A lysine on a short strand, just ahead of a proline and two glycines, marks this site on the Arm DNA-binding domain-containing protein from Pseudomonadota. The binder is a nanobody of 120 residues. All structures and effects on binding described here are computed, and none has been tested by experiment.

Target sequence: MPLTNVEIKSAQPREKEYVMSDGAGLVVLIKPGGAKLWRYRYSMNGKKQKLSLGSYPEISLAQARVRAADARAKLAQGISPVRLS

Starting nanobody: QVQLQESGGGLVQAGGSLRLSCAASGSIFRILEAGWYRQAPGKQRELVAAISDGGRTRYANSVKGRFTISRDNAANTVYLQMNSLKPEDTAVYYCNVVVERRPYITQDYWGQGTQVTVSS

Modelled complex:
Amino acid sequence: MPLTNVEIKSAQPREKEYVMSDGAGLVVLIKPGGAKLWRYRYSMNGKKQKLSLGSYPEISLAQARVRAADARAKLAQGISPVRLS
Amino acid sequence: QVQLQESGGGLVQAGGSLRLSCAASGSIFRILEAGWYRQAPGKQRELVAAISDGGRTRYANSVKGRFTISRDNAANTVYLQMNSLKPEDTAVYYCNVVVERRPYITQDYWGQGTQVTVSS
């Protein structure tokens, strides 16, 4: 099931970080200190990779989906997604 | 680009104290969160302490009452005060800092680690 804004807004930090999945590789990572980080998870050359897409709520769910879709489109072309640095 | 410099580790006798520092430099608008993690040989990395943007803290049960995490936002530095150290606290300690490099550009970074060795 795709995420909702309510689920993300109400997510509480735990002792261990955890992810909530939106589908198609997009997750939000809930850090123990309460930060909520957008990541796009993918595989390239047989290795699992993670692309940082910003933080909630500064980057909305809709914006994170757009960023994940851009990364996914590059992968479909055989191009490595651009990493935020 | 962001770089983290950890310091303050070393060898200490049981019952002693150490203060770890993690200084972040580079393109930093603000630090959203920071944490200290540790890894002993043959074990998985575990959370020791975390501190939020607003200063709220969280500690592993094994260190509550002995360790204190704090931050100096003006210096972009995170500290771990470790008191009443025990041999089981021996590990490499890593800082992890969630950095907003500029508005809407956010990433977390890991330090290279600092060794803490507590002798009996």
């Amino acid at each position: 099931m795709p995420l909702t804004n309510v689920e993300i807004k109400s997510a509480q930090p735990r002792e261990k970080e955890y992810v909530m999945s939106d589908g198609a590789g997009l997750v939000v990572l809930i850090k123990p200190g309460g930060a909520k980080l957008w990541r796009y998870r993918y595989s390239m050359n047989g290795k699992k990779q993670k692309l940082s897409l910003g933080s909630y709520p500064e980057i909305s769910l809709a914006q994170a989906r757009v960023r994940a879709a851009d990364a996914r489109a590059k992968l479909a072309q055989g191009i490595s997604p651009v990493r935020l640095s | 680009q962001v770089q983290l410099q950890e310091s303050g580790g070393g060898l200490v006798q049981a019952g002693g104290s150490l203060r770890l520092s993690c200084a972040a430099s580079g393109s930093i608008f603000r630090i959203l969160e920071a944490g200290w993690y540790r890894q002993a040989p043959g074990k998985q990395r575990e959370l020791v302490a975390a501190i939020s943007d607003g200063g709220r803290t969280r500690y592993a049960n094994s260190v509550k009452g002995r360790f204190t995490i704090s931050r100096d936002n003006a210096a972009n530095t995170v500290y771990l005060q470790m008191n009443s150290l025990k041999p089981e606290d021996t590990a490499v300690y890593y800082c992890n800092v969630v950095v907003e490099r500029r508005p809407y550009i956010t990433q977390d970074y890991w330090g290279q680690g600092t060794q803490v060795t507590v002798s009996s």

Residues are numbered sequentially along each chain, with no antibody scheme. The lysine is the target's Lys31, and the turn after it runs from Pro32 to Ala35. The nanobody's CDR1 and CDR2 meet this turn, while CDR3 reaches across the target's Leu37 and Arg39 toward Ile59. Each trial mutates the nanobody's parent sequence, meaning the best design so far.

## Trial 1: position 108

With aspartate 108 mutated to tyrosine, the predicted bond with the target is weaker than in the parent sequence. Asp108, in CDR3, forms salt bridges with the target's Lys31 and Arg39 and rests against Leu37. The variant cannot be placed reliably, but removing an acid from between basic side chains is a plausible cause. Aspartate stays.

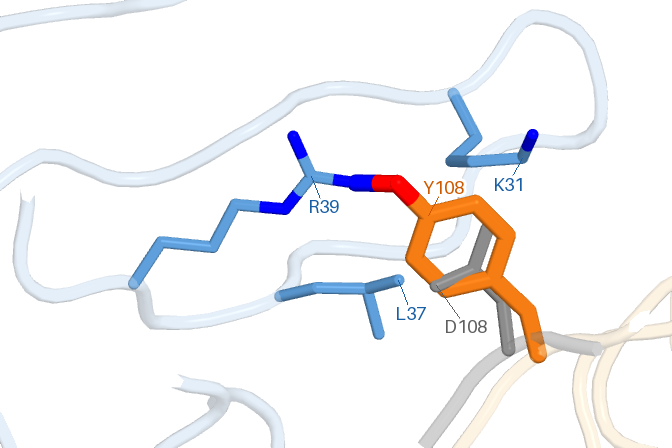
Aspartate 108 to tyrosine near the target's Lys31, Leu37 and Arg39, with the old side chain gray, the new one orange and target residues blue. Here and below, any dashes link polar atoms that lie close in one sampled model; only those that persist from model to model count as bonds in the text.

## Trial 2: positions 101 and 106

Mutating arginine 101 to tyrosine and threonine 106 to leucine gives a predicted loss of affinity. In the parent's CDR3, Arg101 hydrogen-bonds to the backbone of the target's Ser85, and Thr106 lies against Gly54 and Ser55. No dependable complex emerges to show which change matters, and neither is kept.

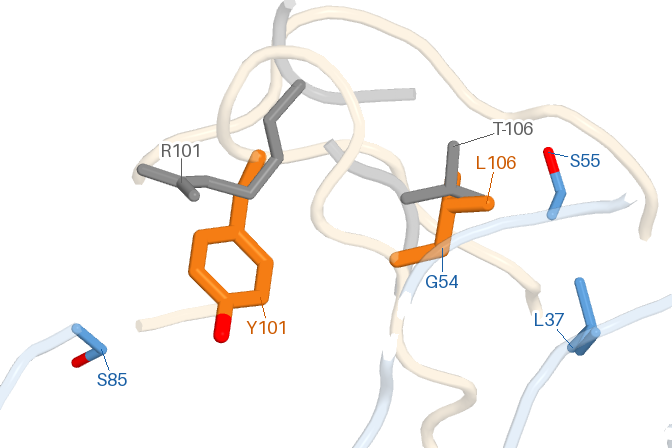
Arginine 101 to tyrosine and threonine 106 to leucine, with the target's Leu37, Gly54, Ser55 and Ser85.

## Trial 3: position 52

Our model suggests that serine 52 to threonine hinders recognition of the target. This CDR2 serine only grazes the target's Gly33, and the variant's placement is uncertain. The extra methyl group may crowd the turn, though so slight a contact explains little. Serine is retained.

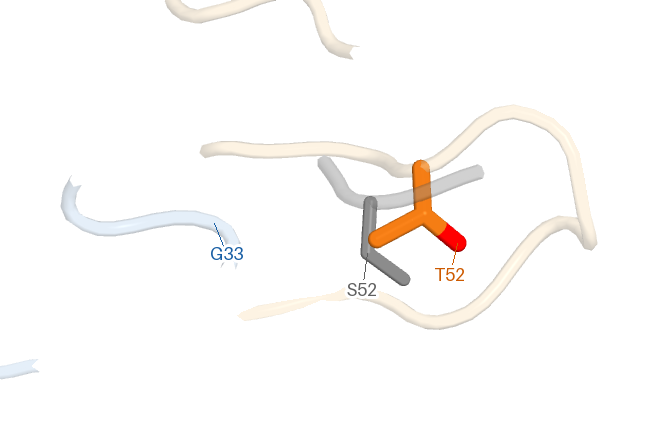
Serine 52 to threonine beside the target's Gly33.

## Trial 4: positions 58 and 98

For arginine 58 to glutamine together with valine 98 to arginine, computed binding is much weaker. Arg58 in CDR2 hydrogen-bonds to the backbone of the target's Pro13 and Pro32, while Val98 in CDR3 leans on Lys31 and Leu37. The variant has no trustworthy pose. An arginine facing the target's Lys31 could be repelled, but the mutations cannot be separated, and both are dropped.

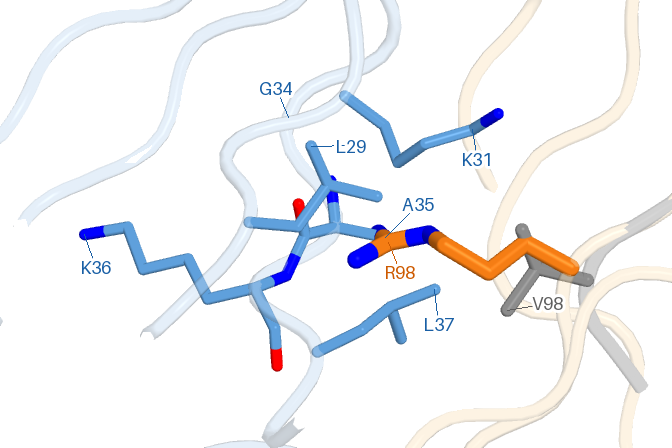
Valine 98 to arginine, laid onto the earlier design's pose, near the target's Lys31, Ala35 and Leu37.

## Trial 5: position 58

Versus the parent sequence, arginine 58 to asparagine is predicted to bind better. Asparagine keeps the hydrogen bond to the backbone of the target's Pro32 and exchanges the one at Pro13 for one at Arg14. A short, neutral amide probably satisfies this backbone without bringing positive charge near Arg14. Although the nanobody's Thr106 loosens from the target's Gly54 and Ser55, the variant becomes the parent sequence.

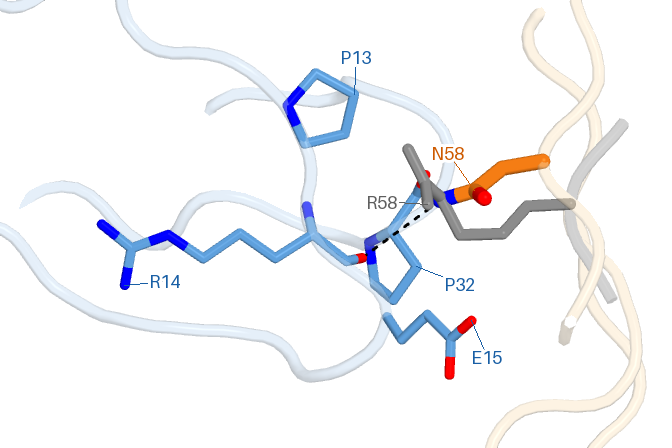
Arginine 58 to asparagine among the target's Pro13, Arg14, Glu15 and Pro32.

## Trial 6: positions 56 and 106

With arginine 56 to serine and threonine 106 to aspartate, predicted affinity comes out far ahead of the parent's. In CDR2, Arg56 has no lasting contact, and serine just brushes the target's Gly33. The loosely engaged Thr106 gives way to an aspartate that forms a salt bridge with the target's Arg39 and hydrogen-bonds through its backbone to the target's Ser52.

Nearby, the nanobody's Asp108 gives up Arg39 and its Asn96 loses a hydrogen bond to Lys31, while its Tyr104 gains a backbone bond with the target's Gly54. Giving Lys31 and Arg39 an acid each may help, as may shedding positive charge near a basic surface. Both mutations are carried forward.

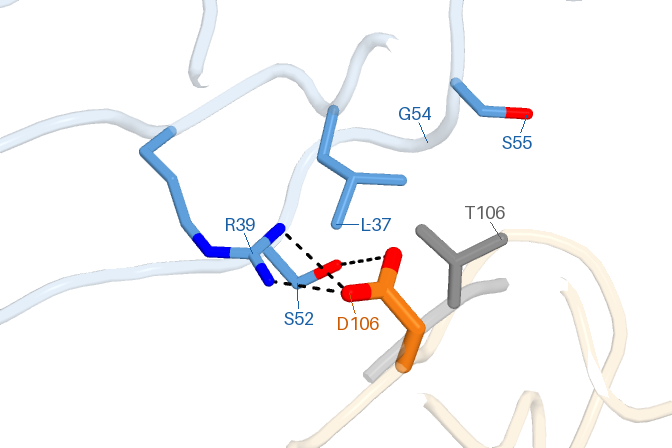
Threonine 106 to aspartate with the target's Leu37, Arg39, Ser52, Gly54 and Ser55.

## Trial 7: positions 98 and 104

In the variant with valine 98 to serine and tyrosine 104 to phenylalanine, the modelled bond is about as strong as in the parent. Serine makes only glancing contact with the target's Lys31 and Leu37. Phenylalanine preserves the backbone bond to the target's Gly54, still covers Glu58 and Ile59, and also reaches Arg67. The ring seems to matter more here than its hydroxyl. The parent is unchanged.

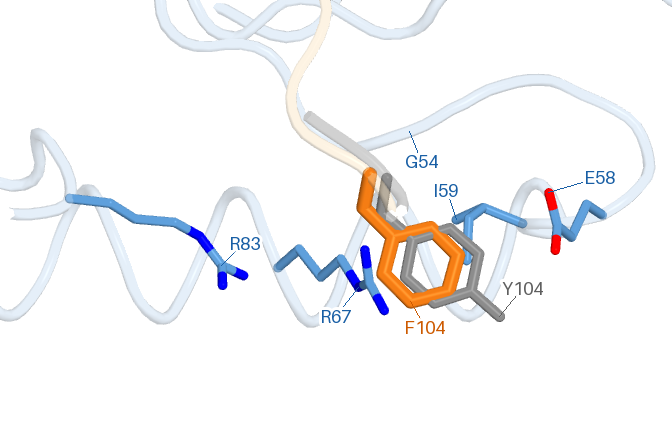
Tyrosine 104 to phenylalanine against the target's Gly54, Glu58, Ile59 and Arg67.

## Trial 8: positions 30 and 104

Arginine 30 to tyrosine, paired with tyrosine 104 to glutamate, brings a large predicted loss of affinity. Arg30 in CDR1 forms a salt bridge with the target's Glu58, and Tyr104 covers the neighboring Gly54 and Ile59. Neither replacement holds a contact, and new hydrogen bonds elsewhere do not compensate. Removing a base and adding an acid near the target's Glu58 probably both work against this patch. The pair is discarded.

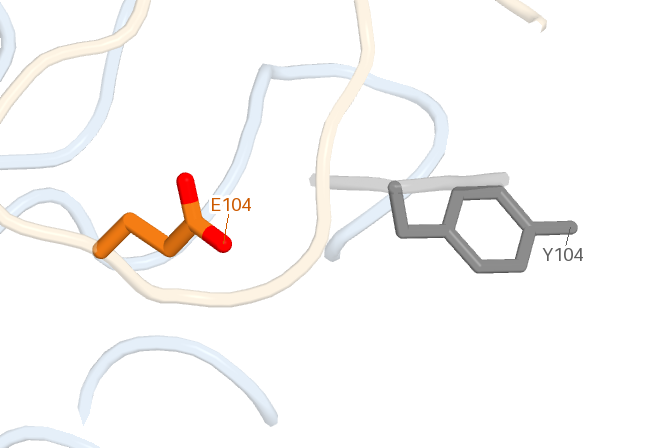
Tyrosine 104 to glutamate, with the old binder laid onto the new pose and no target residue close enough to draw.

## Trial 9: positions 33 and 34

Our model suggests that glutamate 33 to aspartate with alanine 34 to methionine leaves recognition about the same. The nanobody's Glu33, in CDR1, hydrogen-bonds to the backbone of the target's Gly33, Gly34 and Ala35. Aspartate keeps those bonds but no longer lies against Lys31, and position 34 stays out of the interface. Either carboxylate appears able to accept hydrogen bonds from the turn in this setting. The parent stands.

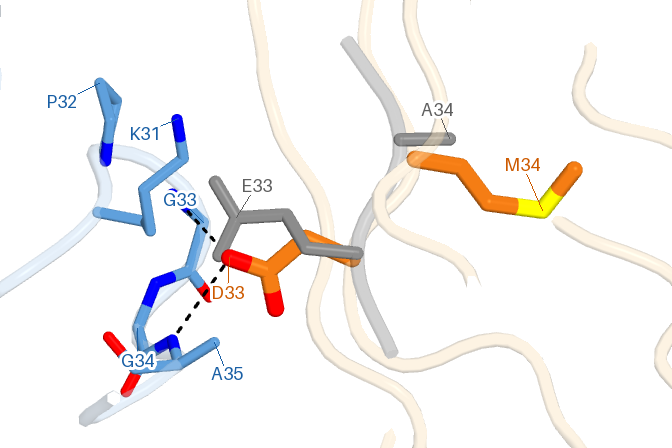
Glutamate 33 to aspartate and alanine 34 to methionine at the target's turn, Lys31 to Ala35.

## Trial 10: positions 105 and 108

Computed binding for isoleucine 105 to glutamate plus aspartate 108 to tyrosine is weaker. Position 105 only skims the target with either side chain. Tyr108 rests against the target's Lys31 without the salt bridge, and the nanobody's Tyr104 loses its backbone bond to Gly54. As in trial 1, the missing charge pair is a likely cause, even though Asp108 sits near the target's like-charged Glu17. Neither mutation is adopted.

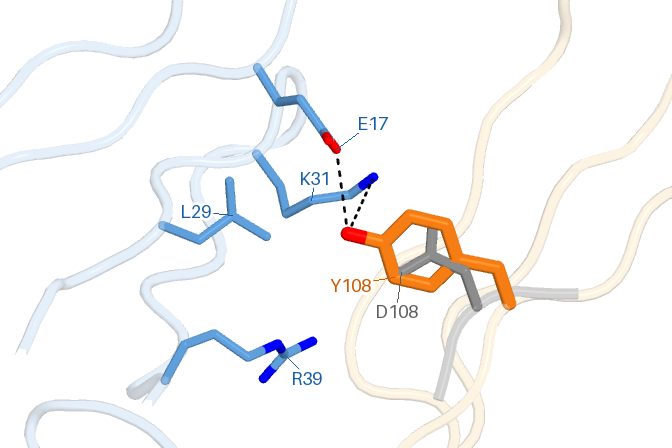
Aspartate 108 to tyrosine near the target's Glu17, Leu29, Lys31 and Arg39.

## Trial 11: positions 33 and 52

Against the parent sequence, glutamate 33 to lysine with serine 52 to glycine is expected to bind far worse. The variant finds no reliable position on the target. Lysine cannot accept the turn's backbone hydrogen bonds and would put positive charge beside the target's Lys31. That seems a greater disturbance than losing the serine's faint contact with the target's Gly33, though the effects are not isolated. Both are set aside.

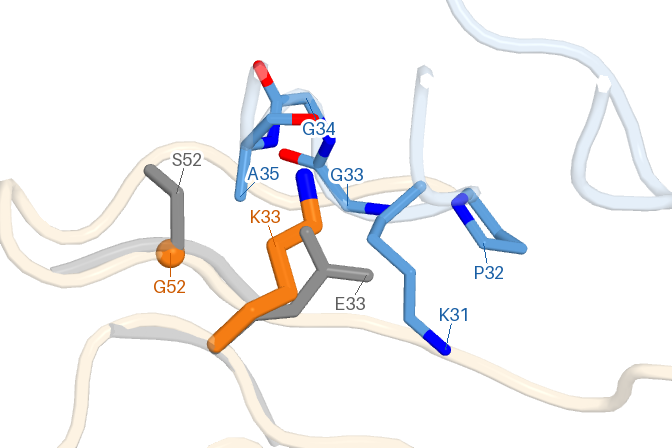
Glutamate 33 to lysine and serine 52 to glycine, laid onto the earlier design's pose, beside the target's Lys31 to Ala35.

## Trial 12: positions 58 and 98

The predicted affinity for asparagine 58 to leucine with valine 98 to alanine comes out roughly even with the parent's. Leucine replaces the hydrogen bonds to the target's Arg14 and Pro32 with close packing against those residues and Glu15. Alanine still touches the target's Lys31 but falls short of Leu37. Position 58 may therefore accept a neutral, medium-sized side chain, polar or not. The parent is kept.

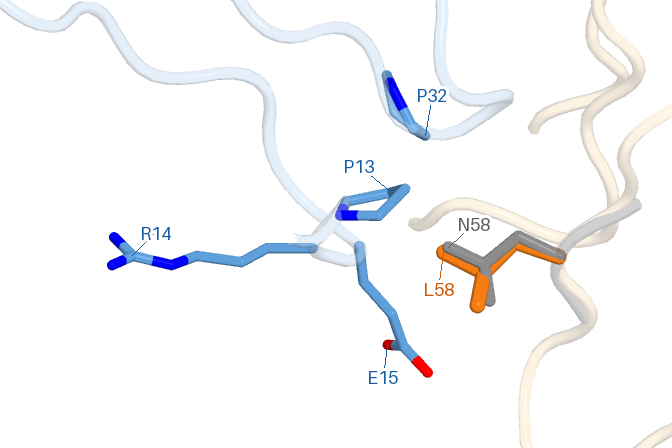
Asparagine 58 to leucine among the target's Pro13, Arg14, Glu15 and Pro32.

## Trial 13: positions 50 and 102

With alanine 50 to glutamine and arginine 102 to asparagine, the computed bond is far weaker than in the parent. Ala50 in CDR2 sits against the target's Pro32, whereas Arg102 in CDR3 scarcely reaches Ser85. Glutamine may be too large for the space beside the proline, but with no credible pose this remains a guess. Neither change survives.

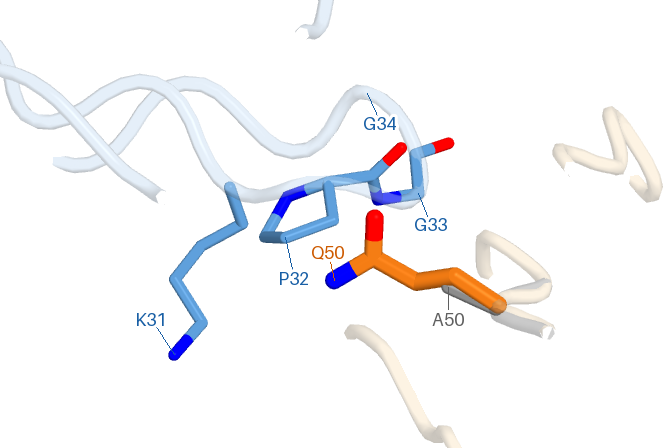
Alanine 50 to glutamine, laid onto the earlier design's pose, near the target's Lys31, Pro32, Gly33 and Gly34.

## Trial 14: positions 33 and 58

Glutamate 33 to serine, combined with asparagine 58 to glycine, leads to a large predicted drop in affinity. The original side chains hydrogen-bond to the target's backbone, Glu33 along the turn and Asn58 at Arg14 and Pro32. The variant's placement is unresolved. Shortening both probably removes much of the grip around the turn, and the parent remains.

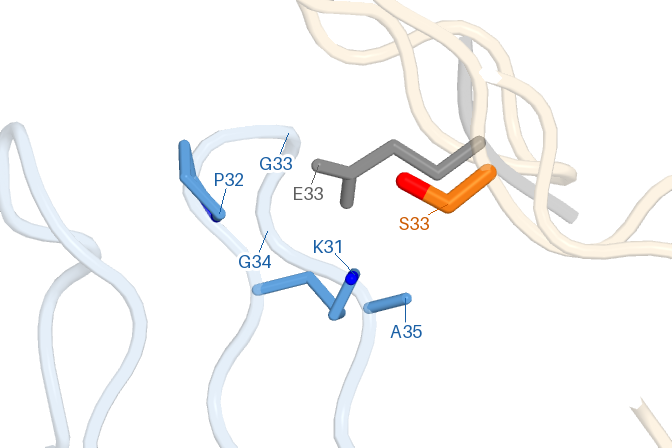
Glutamate 33 to serine beside the target's Lys31, Pro32, Gly33, Gly34 and Ala35.

## Trial 15: positions 98 and 105

Our model suggests that valine 98 to histidine with isoleucine 105 to asparagine enhances recognition. Histidine keeps valine's contacts with the target's Lys31 and Leu37 and adds a hydrogen bond to Arg39, while Asn105 leaves the interface. The nanobody's Tyr104 trades its backbone bond to the target's Gly54 for contact with Leu53 and a hydrogen bond to Arg67. A largely neutral ring that both packs and hydrogen-bonds plausibly suits this basic surface, though credit stays with the pair. Both mutations enter the parent sequence.

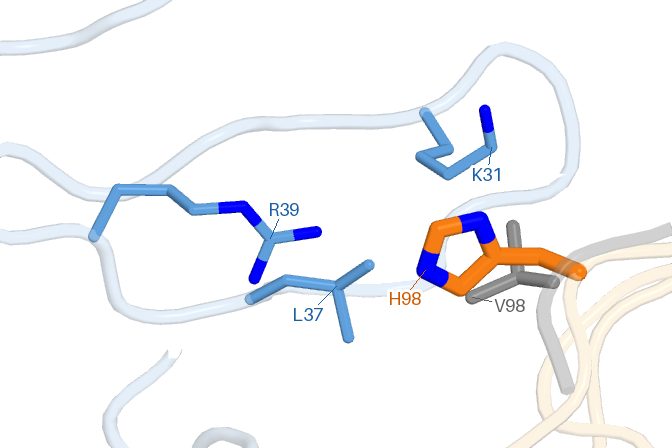
Valine 98 to histidine with the target's Lys31, Leu37 and Arg39.

## Trial 16: positions 52 and 105

For serine 52 to asparagine with asparagine 105 back to isoleucine, computed binding is weaker. The nanobody's Ser52 now lies against the target's Gly34. Asparagine instead hydrogen-bonds to the backbone of Gly33, and the nanobody's Ser56 loses the bond it has by now made there. Position 105 makes no lasting contact either way. Like threonine, a larger residue at 52 may crowd the turn, although the reversion could also contribute. Neither is retained.

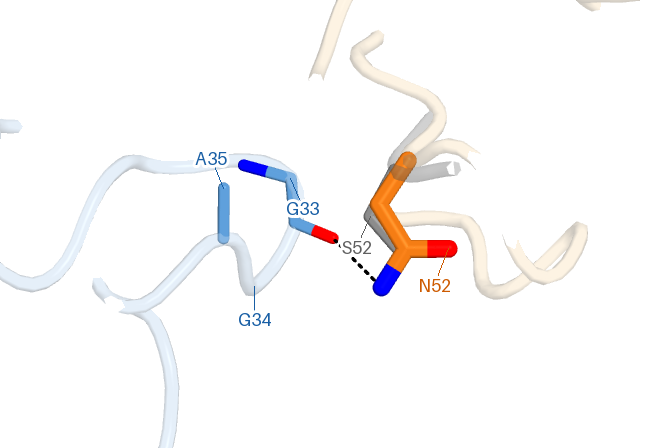
Serine 52 to asparagine at the target's Gly33, Gly34 and Ala35.

## Trial 17: position 56

Versus the parent sequence, serine 56 back to arginine is predicted to bind worse. Serine hydrogen-bonds to the backbone of the target's Gly33, whereas arginine merely brushes Gly33 and Gly34. The nanobody's His98 also loses its bond to Arg39. This lone mutation shows that serine contributes in its own right, probably because a short hydroxyl fits close to the turn. Ser56 stays.

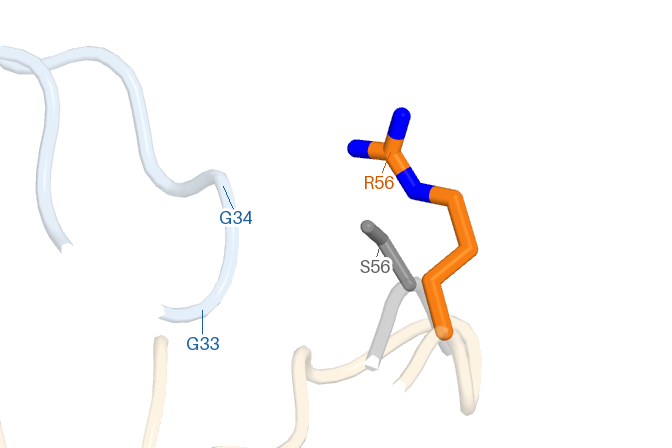
Serine 56 to arginine beside the target's Gly33 and Gly34.

## Trial 18: positions 58 and 106

With asparagine 58 to arginine and aspartate 106 to threonine, predicted affinity falls far behind the parent's. Arginine keeps the hydrogen bond to the backbone of the target's Arg14 but not to Pro32. Threonine bonds to the target's Ser52 in place of the salt bridge with Arg39. The nanobody's Ser56 and His98 lose their hydrogen bonds too. Both reversions make the binder more positive opposite target arginines, which likely explains the loss, and neither is kept.

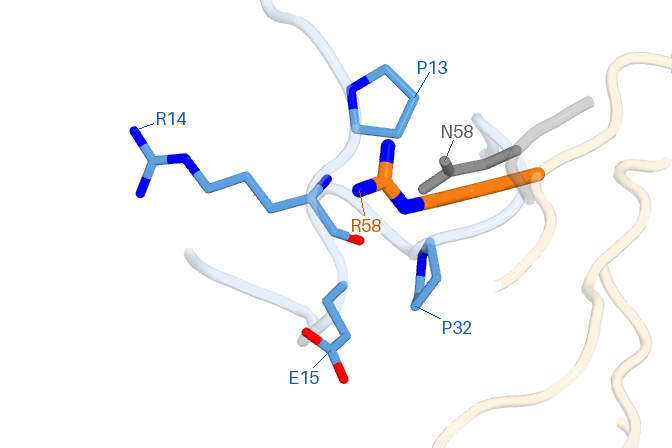
Asparagine 58 to arginine among the target's Pro13, Arg14, Glu15 and Pro32.

## Trial 19: positions 33 and 106

In the variant with glutamate 33 to aspartate and aspartate 106 to alanine, the modelled bond is much weaker than in the parent, and the pose is uncertain. Alanine cannot pair with the target's Arg39. Since aspartate held the turn's backbone in trial 9, suspicion falls mainly on position 106, though the shorter acid may be less well tolerated here. Both are rejected.

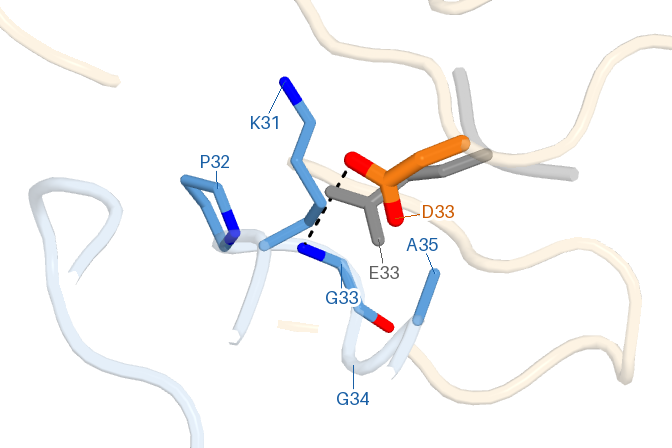
Glutamate 33 to aspartate at the target's turn, Lys31 to Ala35.

## What the target asks of a binder

The best design is the one from trial 15, with a confidently modelled interface and far better predicted binding than the start. It carries arginine 56 to serine, arginine 58 to asparagine, valine 98 to histidine, isoleucine 105 to asparagine and threonine 106 to aspartate.

Final nanobody: QVQLQESGGGLVQAGGSLRLSCAASGSIFRILEAGWYRQAPGKQRELVAAISDGGSTNYANSVKGRFTISRDNAANTVYLQMNSLKPEDTAVYYCNVHVERRPYNDQDYWGQGTQVTVSS

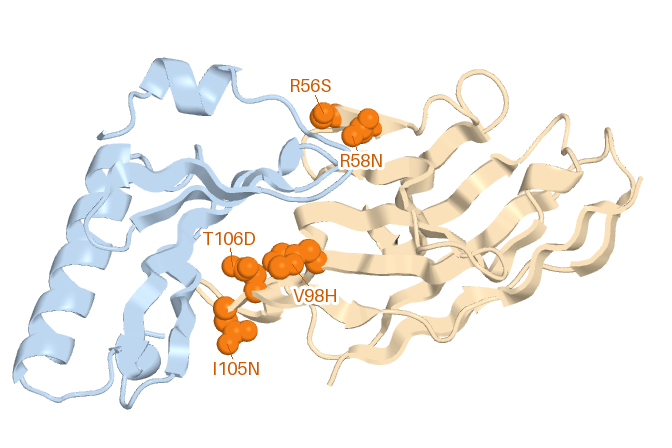
The final complex, with the target pale blue, the binder pale orange and side chains that differ from the start as orange spheres.

At the target's Pro32 to Ala35 turn, the predictions favor a carboxylate at binder position 33 and small residues around it: alanine at 50 and serine at 52 and 56. Position 58 suits a neutral, medium-sized side chain such as asparagine.

Across the target's basic strands, they favor aspartate at binder position 108 for Lys31 and at 106 for Arg39, with histidine at 98 touching both. Toward the target's Glu58, Ile59 and Arg67, they favor an aromatic ring at binder position 104 and keeping Arg30 for its salt bridge. Binder positions 34 and 105 offer little direct contact.

The predictions argue against arginine at binder positions 56 and 58, against added bulk at 52, and against removing the acid at 108. With less certainty, because these changes came only in pairs, they also discourage losing the acid at 33 or 106, enlarging 50, and placing arginine at 98 or glutamate at 104.